Client: The target is a toxin from an uncultured bacterium: MKYLDWDEKKNQKLISERGISFEEIKVAMESGKILDNFDHSNQTHYPGQKIMAVEINGYVYLVPYVEEKKKYFLKTIIPSRKATKKYLRR

The starting nanobody, numbered sequentially along its chain, is: DVQLQESGGGLVQAGGSLRLSCAASGSISSFARIGWWRQAPGKEREFVARIFNDGNTDLADSVKGRFTISIDSAENTLALQMNRLKPEDTAVYYCFAQDDDGYWGQGTQVTVSS

Here is the predicted structure of the unmutated complex.
Amino acid sequence: MKYLDWDEKKNQKLISERGISFEEIKVAMESGKILDNFDHSNQTHYPGQKIMAVEINGYVYLVPYVEEKKKYFLKTIIPSRKATKKYLRR
Amino acid sequence: DVQLQESGGGLVQAGGSLRLSCAASGSISSFARIGWWRQAPGKEREFVARIFNDGNTDLADSVKGRFTISIDSAENTLALQMNRLKPEDTAVYYCFAQDDDGYWGQGTQVTVSS
Repeated sequence: MKYLDWDEKKNQKLISERGISFEEIKVAMESGKILDNFDHSNQTHYPGQKIMAVEINGYVYLVPYVEEKKKYFLKTIIPSRKATKKYLRR
Repeated sequence: DVQLQESGGGLVQAGGSLRLSCAASGSISSFARIGWWRQAPGKEREFVARIFNDGNTDLADSVKGRFTISIDSAENTLALQMNRLKPEDTAVYYCFAQDDDGYWGQGTQVTVSS
């Protein structure tokens, strides 16, 4: 797997506002918790972005990212009840 | 919009115990995570304990063995049992819950005197 990178200012904002960090996403990905991977549906506004669905402790997070030659650059973390129901039947 | 209300704070002597409760307006079992954070005067808010959707728990090293976090599904409340309290546990304790958004309670003061 390519190494993961992100904007640390965004990470701190996610921690303070949503209680979730890119480090938690990294651990989940390294533990084989990627449930799905697909292109962003809105390519007009987010050209070239993909989305990973990642499970952390019974809940699903959508992680928009850009794939580069040597890394995945994570854009944000979106906790999703809809995806949780879809992938985990919760 | 989820509403969280903490209770059970107060003044207690070192070595004593308190039980905090957090009542939630939505089903507590539906959150991705729910837990407790605290903020002492002049310090940043810090993590204390949380329960994840799958029932797993996580506690800060500074409270392991002394604090226990639990959910009462019948009462739809989150509890924090705090034992062997120390003056350094003095802080405002906040309930935090997350589904697609994050929600904070107003906080309850815990003061531990020597």

Consultant: Every structure and effect described here comes from a computational prediction, not a measurement.

Client: What does D100L do in the first round?

Consultant: The binder's D100, in CDR3, hydrogen bonds to the target's Y59 and R81 backbone and rests against P79, S80 and R81. Leucine is predicted to impair binding severely. No reliable bound arrangement emerges, probably because a hydrocarbon side chain cannot replace those hydrogen bonds.

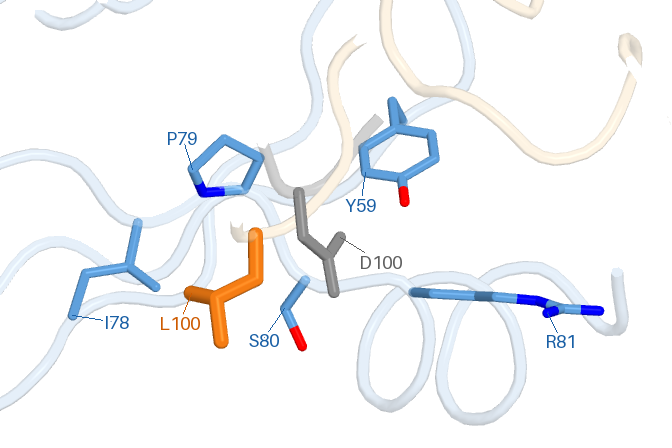
D100L is shown near the target's Y59 and I78 to R81, with the old side chain gray, the new one orange and target residues blue. The close-ups each come from a single predicted structure, whose polar contacts are dashed; a bond that most other predictions lack is treated as absent in the text.

Client: What about N53L with D54N, in CDR2?

Consultant: N53 touches the target's G58 and hydrogen bonds to its R90, while D54 lies against the target's N57, bonding through both backbone and side chain. The pair is predicted to improve binding and becomes the parent for later rounds. L53 now meets the target's Y59, and N54 keeps the links to N57. Elsewhere, the binder's W37, R50 and N56 engage the target's I15, E24 and N57 respectively, while its Q98 loses contact with R18. Leucine against an aromatic ring may help, but neither substitution can be credited alone.

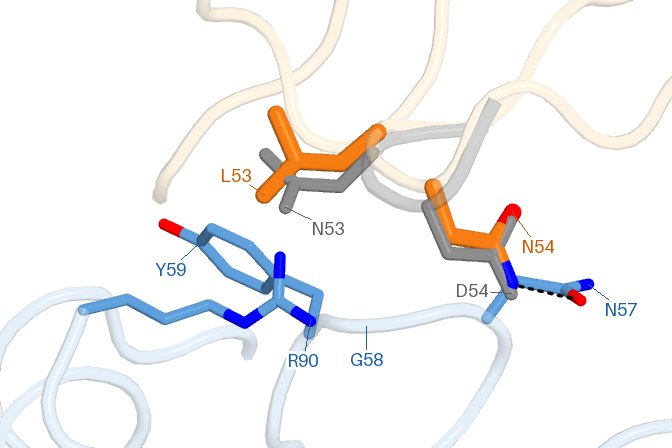
N53L and D54N appear with the target's N57, G58, Y59 and R90.

Client: How does R33N with F96I fare?

Consultant: R33, in CDR1, forms a salt bridge with the target's E24, hydrogen bonds to Y61 and the G19 backbone, and touches I20. F96, in CDR3, covers the target's R18 and G19. The prediction is a sharp impairment of binding, with no dependable pose. Asparagine lacks arginine's reach and charge, a plausible cause, though isoleucine may contribute.

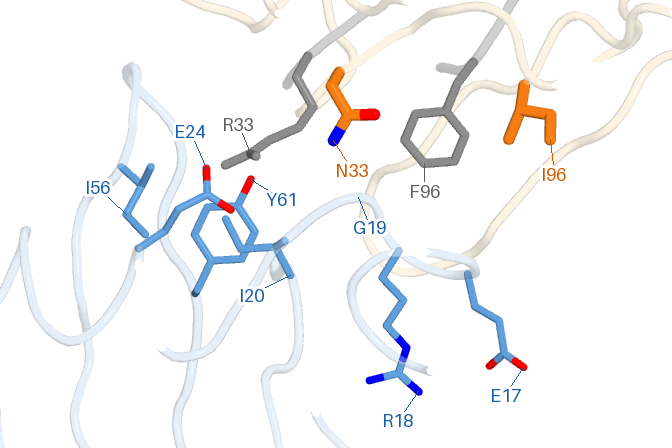
R33N and F96I are drawn with the target's E17 to I20, E24, I56 and Y61.

Client: And R33L with D100T?

Consultant: These replace the binder's links to the target's G19, E24 and Y61 on one side and Y59 and R81 on the other. Together they are predicted to impair binding greatly. The complex cannot be modelled with confidence, perhaps because both polar networks are disturbed at once.

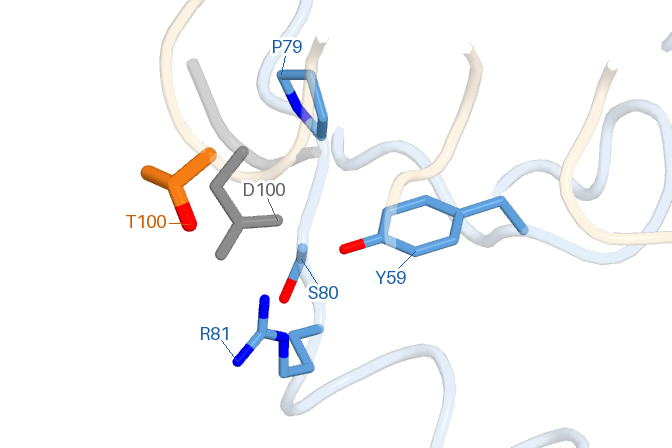
This view shows D100T beside the target's Y59, P79, S80 and R81.

Client: What happens with A32L and D100P?

Consultant: A32, in CDR1, sits against the target's Y59, the tyrosine to which the binder's D100 hydrogen bonds. Binding is predicted to be heavily impaired, and the nanobody finds no convincing placement. Proline removes the carboxylate and restricts the backbone, while leucine might crowd the tyrosine, but their effects cannot be separated.

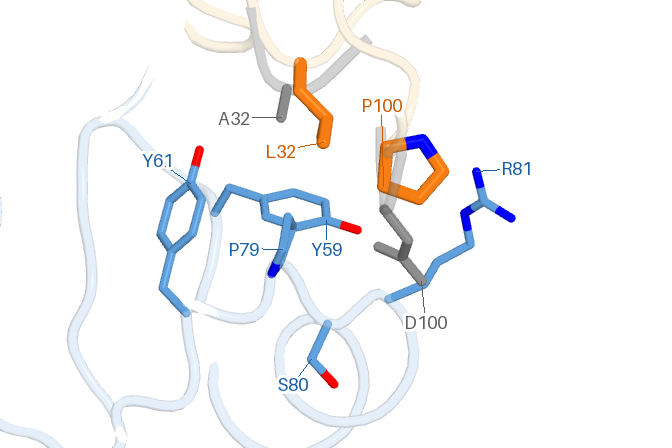
D100P and A32L are shown with the target's Y59, Y61 and P79 to R81.

Client: What does S30G do?

Consultant: S30, in CDR1, hydrogen bonds through its backbone to the target's R81. Predicted binding is essentially unchanged, and the parent keeps serine. Glycine makes the same bond, which suggests that the side chain matters little here.

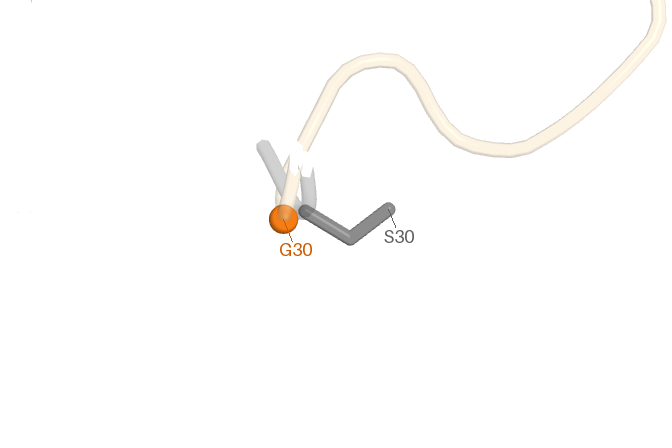
S30G is shown with no target residue close enough to be drawn.

Client: How about R33K?

Consultant: The parent's arginine reaches the target's G19, I20, E24 and Y61. Lysine is predicted to impair binding. It retains the E24 salt bridge and the G19 bond but loses I20 and Y61, and the binder's W37 and Q98 come away from the target's I15 and P79. Charge alone seems insufficient: arginine's broad guanidinium group can serve more partners at once.

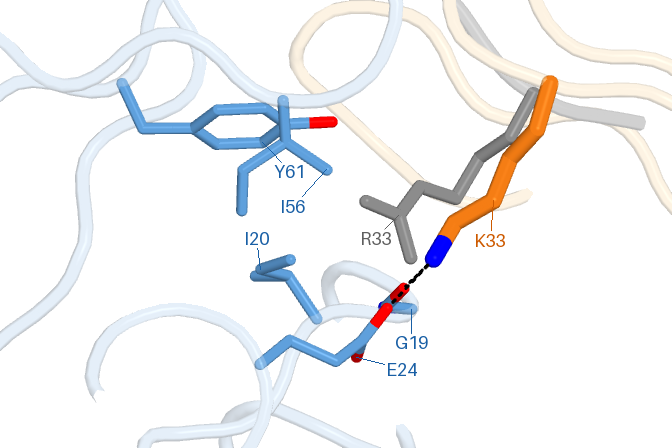
R33K appears among the target's G19, I20, E24, I56 and Y61.

Client: What comes of A32T with D100Y?

Consultant: Both original residues contact the target's Y59, and D100 also holds the stretch from P79 to R81. This combination is predicted to impair binding drastically, leaving no trustworthy pose. Tyrosine may be too bulky for the aspartate's place, and threonine's share of the loss is unknown.

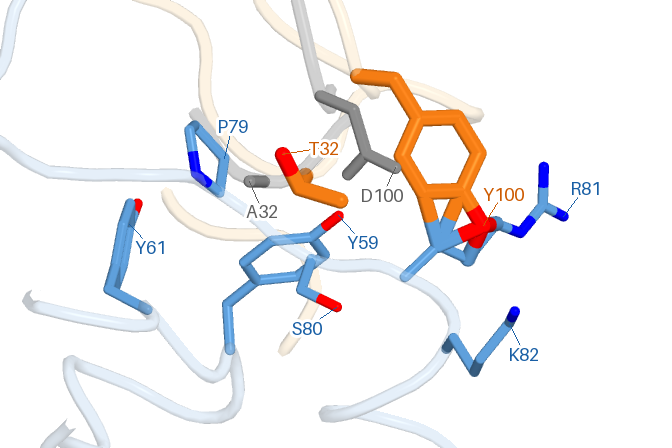
D100Y and A32T are drawn with the target's Y59, Y61 and P79 to K82.

Client: And F52Q?

Consultant: The ring of F52, in CDR2, lies against the target's N57. With glutamine, a large impairment of binding is predicted. No well-defined complex results, so a flexible polar chain is probably a poor replacement for that flat, nonpolar surface.

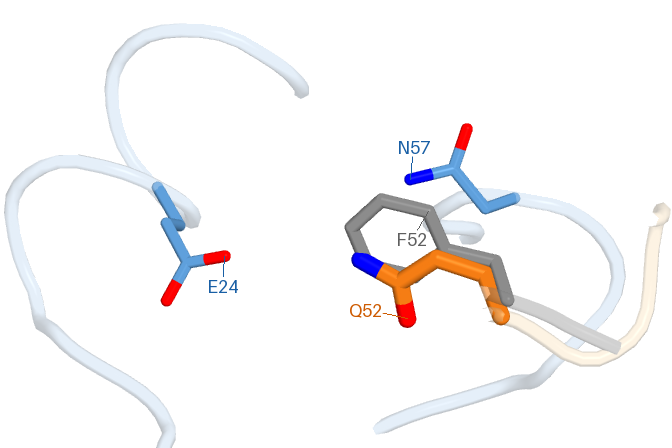
F52Q is shown near the target's E24 and N57.

Client: What is the effect of F96R?

Consultant: F96 rests on the target's R18 and G19. Arginine leaves predicted binding about level, so phenylalanine stays. R96 hydrogen bonds to the backbone of the target's S16 and E17, while the binder's W37, R50 and Q98 lose their contacts with I15, E24 and P79. The gains and losses may simply offset each other.

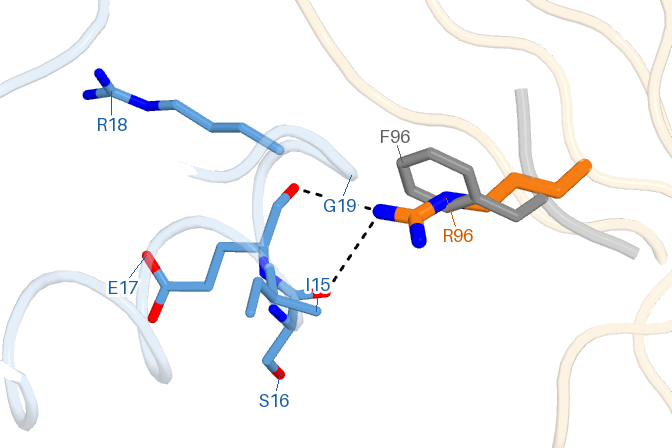
F96R appears alongside the target's I15 to G19.

Client: What does G102A do?

Consultant: G102, in CDR3, only grazes the target's E17. Alanine is predicted to improve binding, and it joins the parent. A102 nestles against the target's R18, although the binder's Q98 and D100 lose touch with P79 and its W104 loses a bond to the S16 backbone. The methyl group probably fills a small gap, and it may also steady the loop.

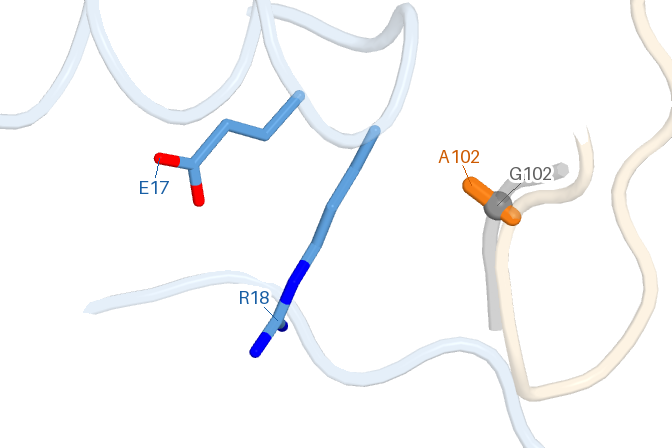
G102A is drawn beside the target's E17 and R18.

Client: How does F52Y compare with that parent?

Consultant: F52 still leans on the target's N57. Adding a hydroxyl is predicted to impair binding, so phenylalanine is kept. Tyrosine maintains the N57 contact, so the contacts do not explain the loss. Taken with the glutamine result, it suggests a preference for a nonpolar ring.

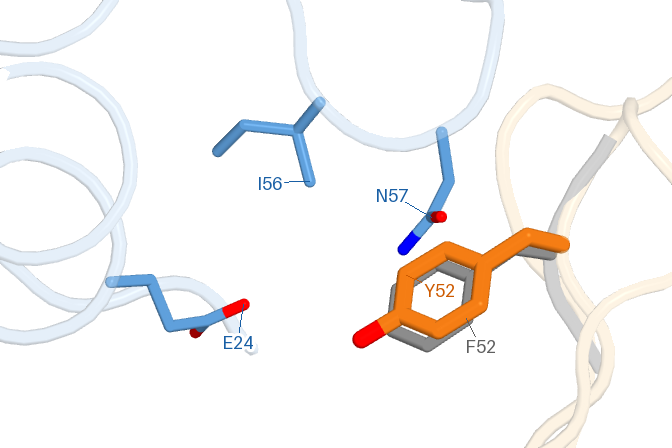
F52Y is shown with the target's E24, I56 and N57.

Client: What about A32L with D100S?

Consultant: A32 touches the target's Y59, while D100 now hydrogen bonds to Y59 and the backbone of both S80 and R81. The pair is predicted to impair binding profoundly. No credible pose is found. Serine may be too short for that network, or leucine too large beside the tyrosine.

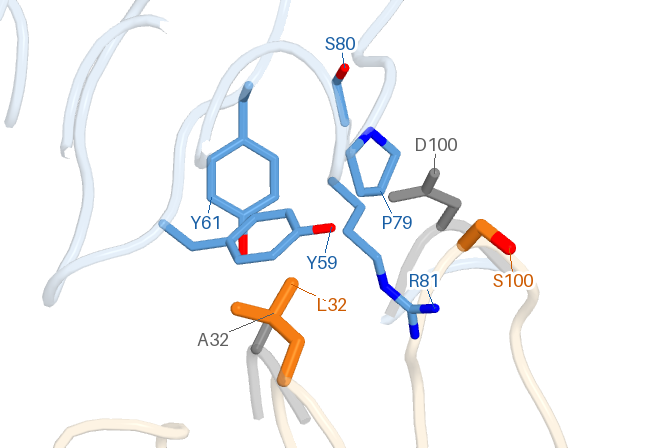
D100S and A32L appear with the target's Y59, Y61 and P79 to R81.

Client: And F96G with D99Q, both in CDR3?

Consultant: F96 covers the target's R18 and G19, whereas D99 by now only brushes Y59, P79 and R81. A steep impairment of binding is predicted. G96 makes no lasting contact, and Q99 stays peripheral. The binder's Q98 gains the target's Y61 and P79, and its A102 bonds to the E17 backbone, but the binder's S30, R33 and D100 lose their links to R81, I20 and Y59 respectively. Removing the ring may let the interface shift, though D99Q could share responsibility.

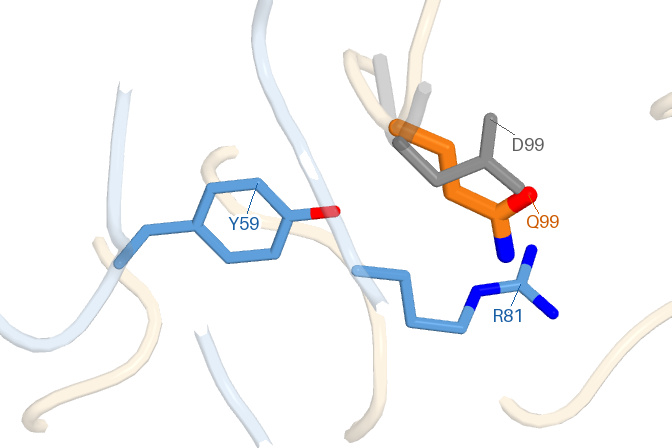
This view shows D99Q near the target's Y59 and R81.

Client: What does D100S do by itself?

Consultant: The aspartate ties the target's Y59 to the backbone of its S80 and R81. Serine alone is predicted to impair binding severely. It keeps just the R81 backbone bond, and a renewed contact between the binder's Q98 and the target's P79 does not compensate. A carboxylate seems needed to span this site. The earlier pairing with A32L therefore says little about leucine at position 32.

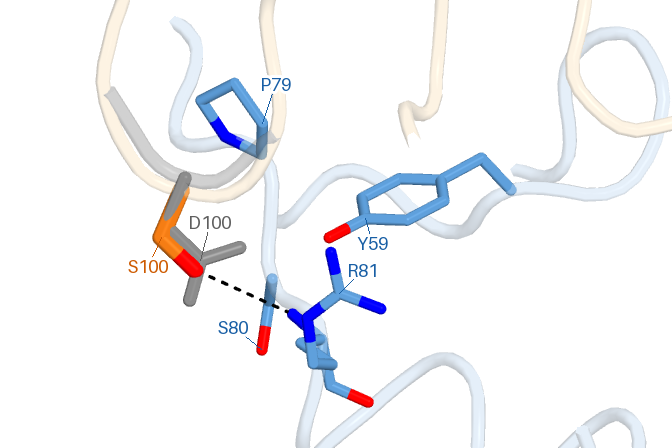
D100S is drawn with the target's Y59, P79, S80 and R81.

Client: How does R50T turn out?

Consultant: In this parent R50, in CDR2, makes only glancing contact with the target's G19 and E24. Predicted binding hardly moves, and arginine is retained. Threonine has no consistent target partner, so the binder's R50 appears to add little, even though it pairs with E24 in some designs.

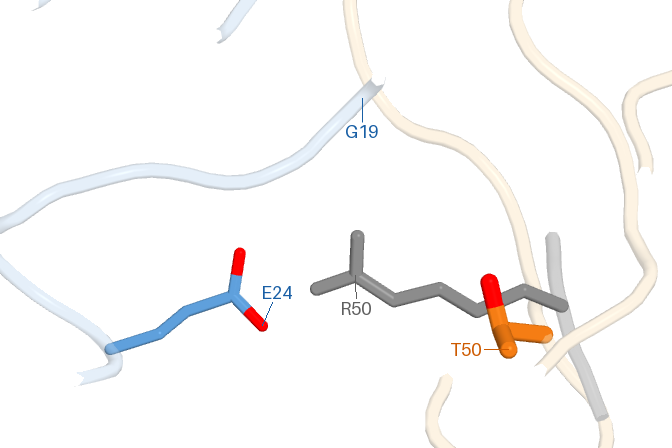
R50T is shown near the target's G19 and E24.

Client: What about Q98L?

Consultant: Q98, in CDR3, hydrogen bonds to the backbone of the target's R18. Leucine is predicted to improve binding and is carried forward. L98 settles against the target's P79, while the binder's D100 gives up its bond to the S80 backbone. Nonpolar contact with the proline ring is likely worth more here than the lost hydrogen bonds.

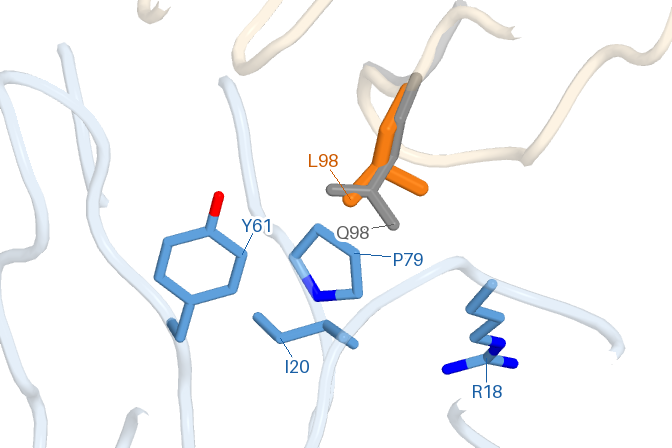
Q98L appears among the target's R18, I20, Y61 and P79.

Client: Which design comes out best overall?

Consultant: The one carrying N53L, D54N, Q98L and G102A, which has a confidently modelled interface and is predicted to bind far better than the start: DVQLQESGGGLVQAGGSLRLSCAASGSISSFARIGWWRQAPGKEREFVARIFLNGNTDLADSVKGRFTISIDSAENTLALQMNRLKPEDTAVYYCFALDDDAYWGQGTQVTVSS

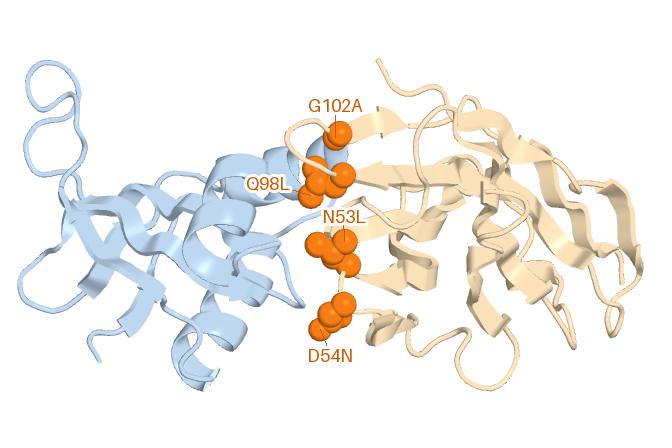
The final complex has the target in pale blue, the binder in pale orange and the side chains that differ from the start as orange spheres.

Client: So what does this target want from a binder?

Consultant: The predictions favor two polar anchors: arginine at binder position 33, reaching the target's G19, I20, E24 and Y61, and aspartate at 100, bonding to Y59 and the R81 backbone. They also favor phenylalanine at 52 against the target's N57, leucine at 98 against P79 and alanine at 102 against R18. Leucine at 53 and asparagine at 54 are supported only as a pair. Position 96 accepts phenylalanine or arginine, both large, while 30 tolerates glycine and 50 threonine.

The predictions argue against replacing either anchor, even with lysine at 33, and against adding polarity at 52. Enlarging A32 or shrinking F96 calls for caution, although those substitutions appear only alongside others. The favored pattern keeps the anchors intact and adds modest nonpolar contacts around them.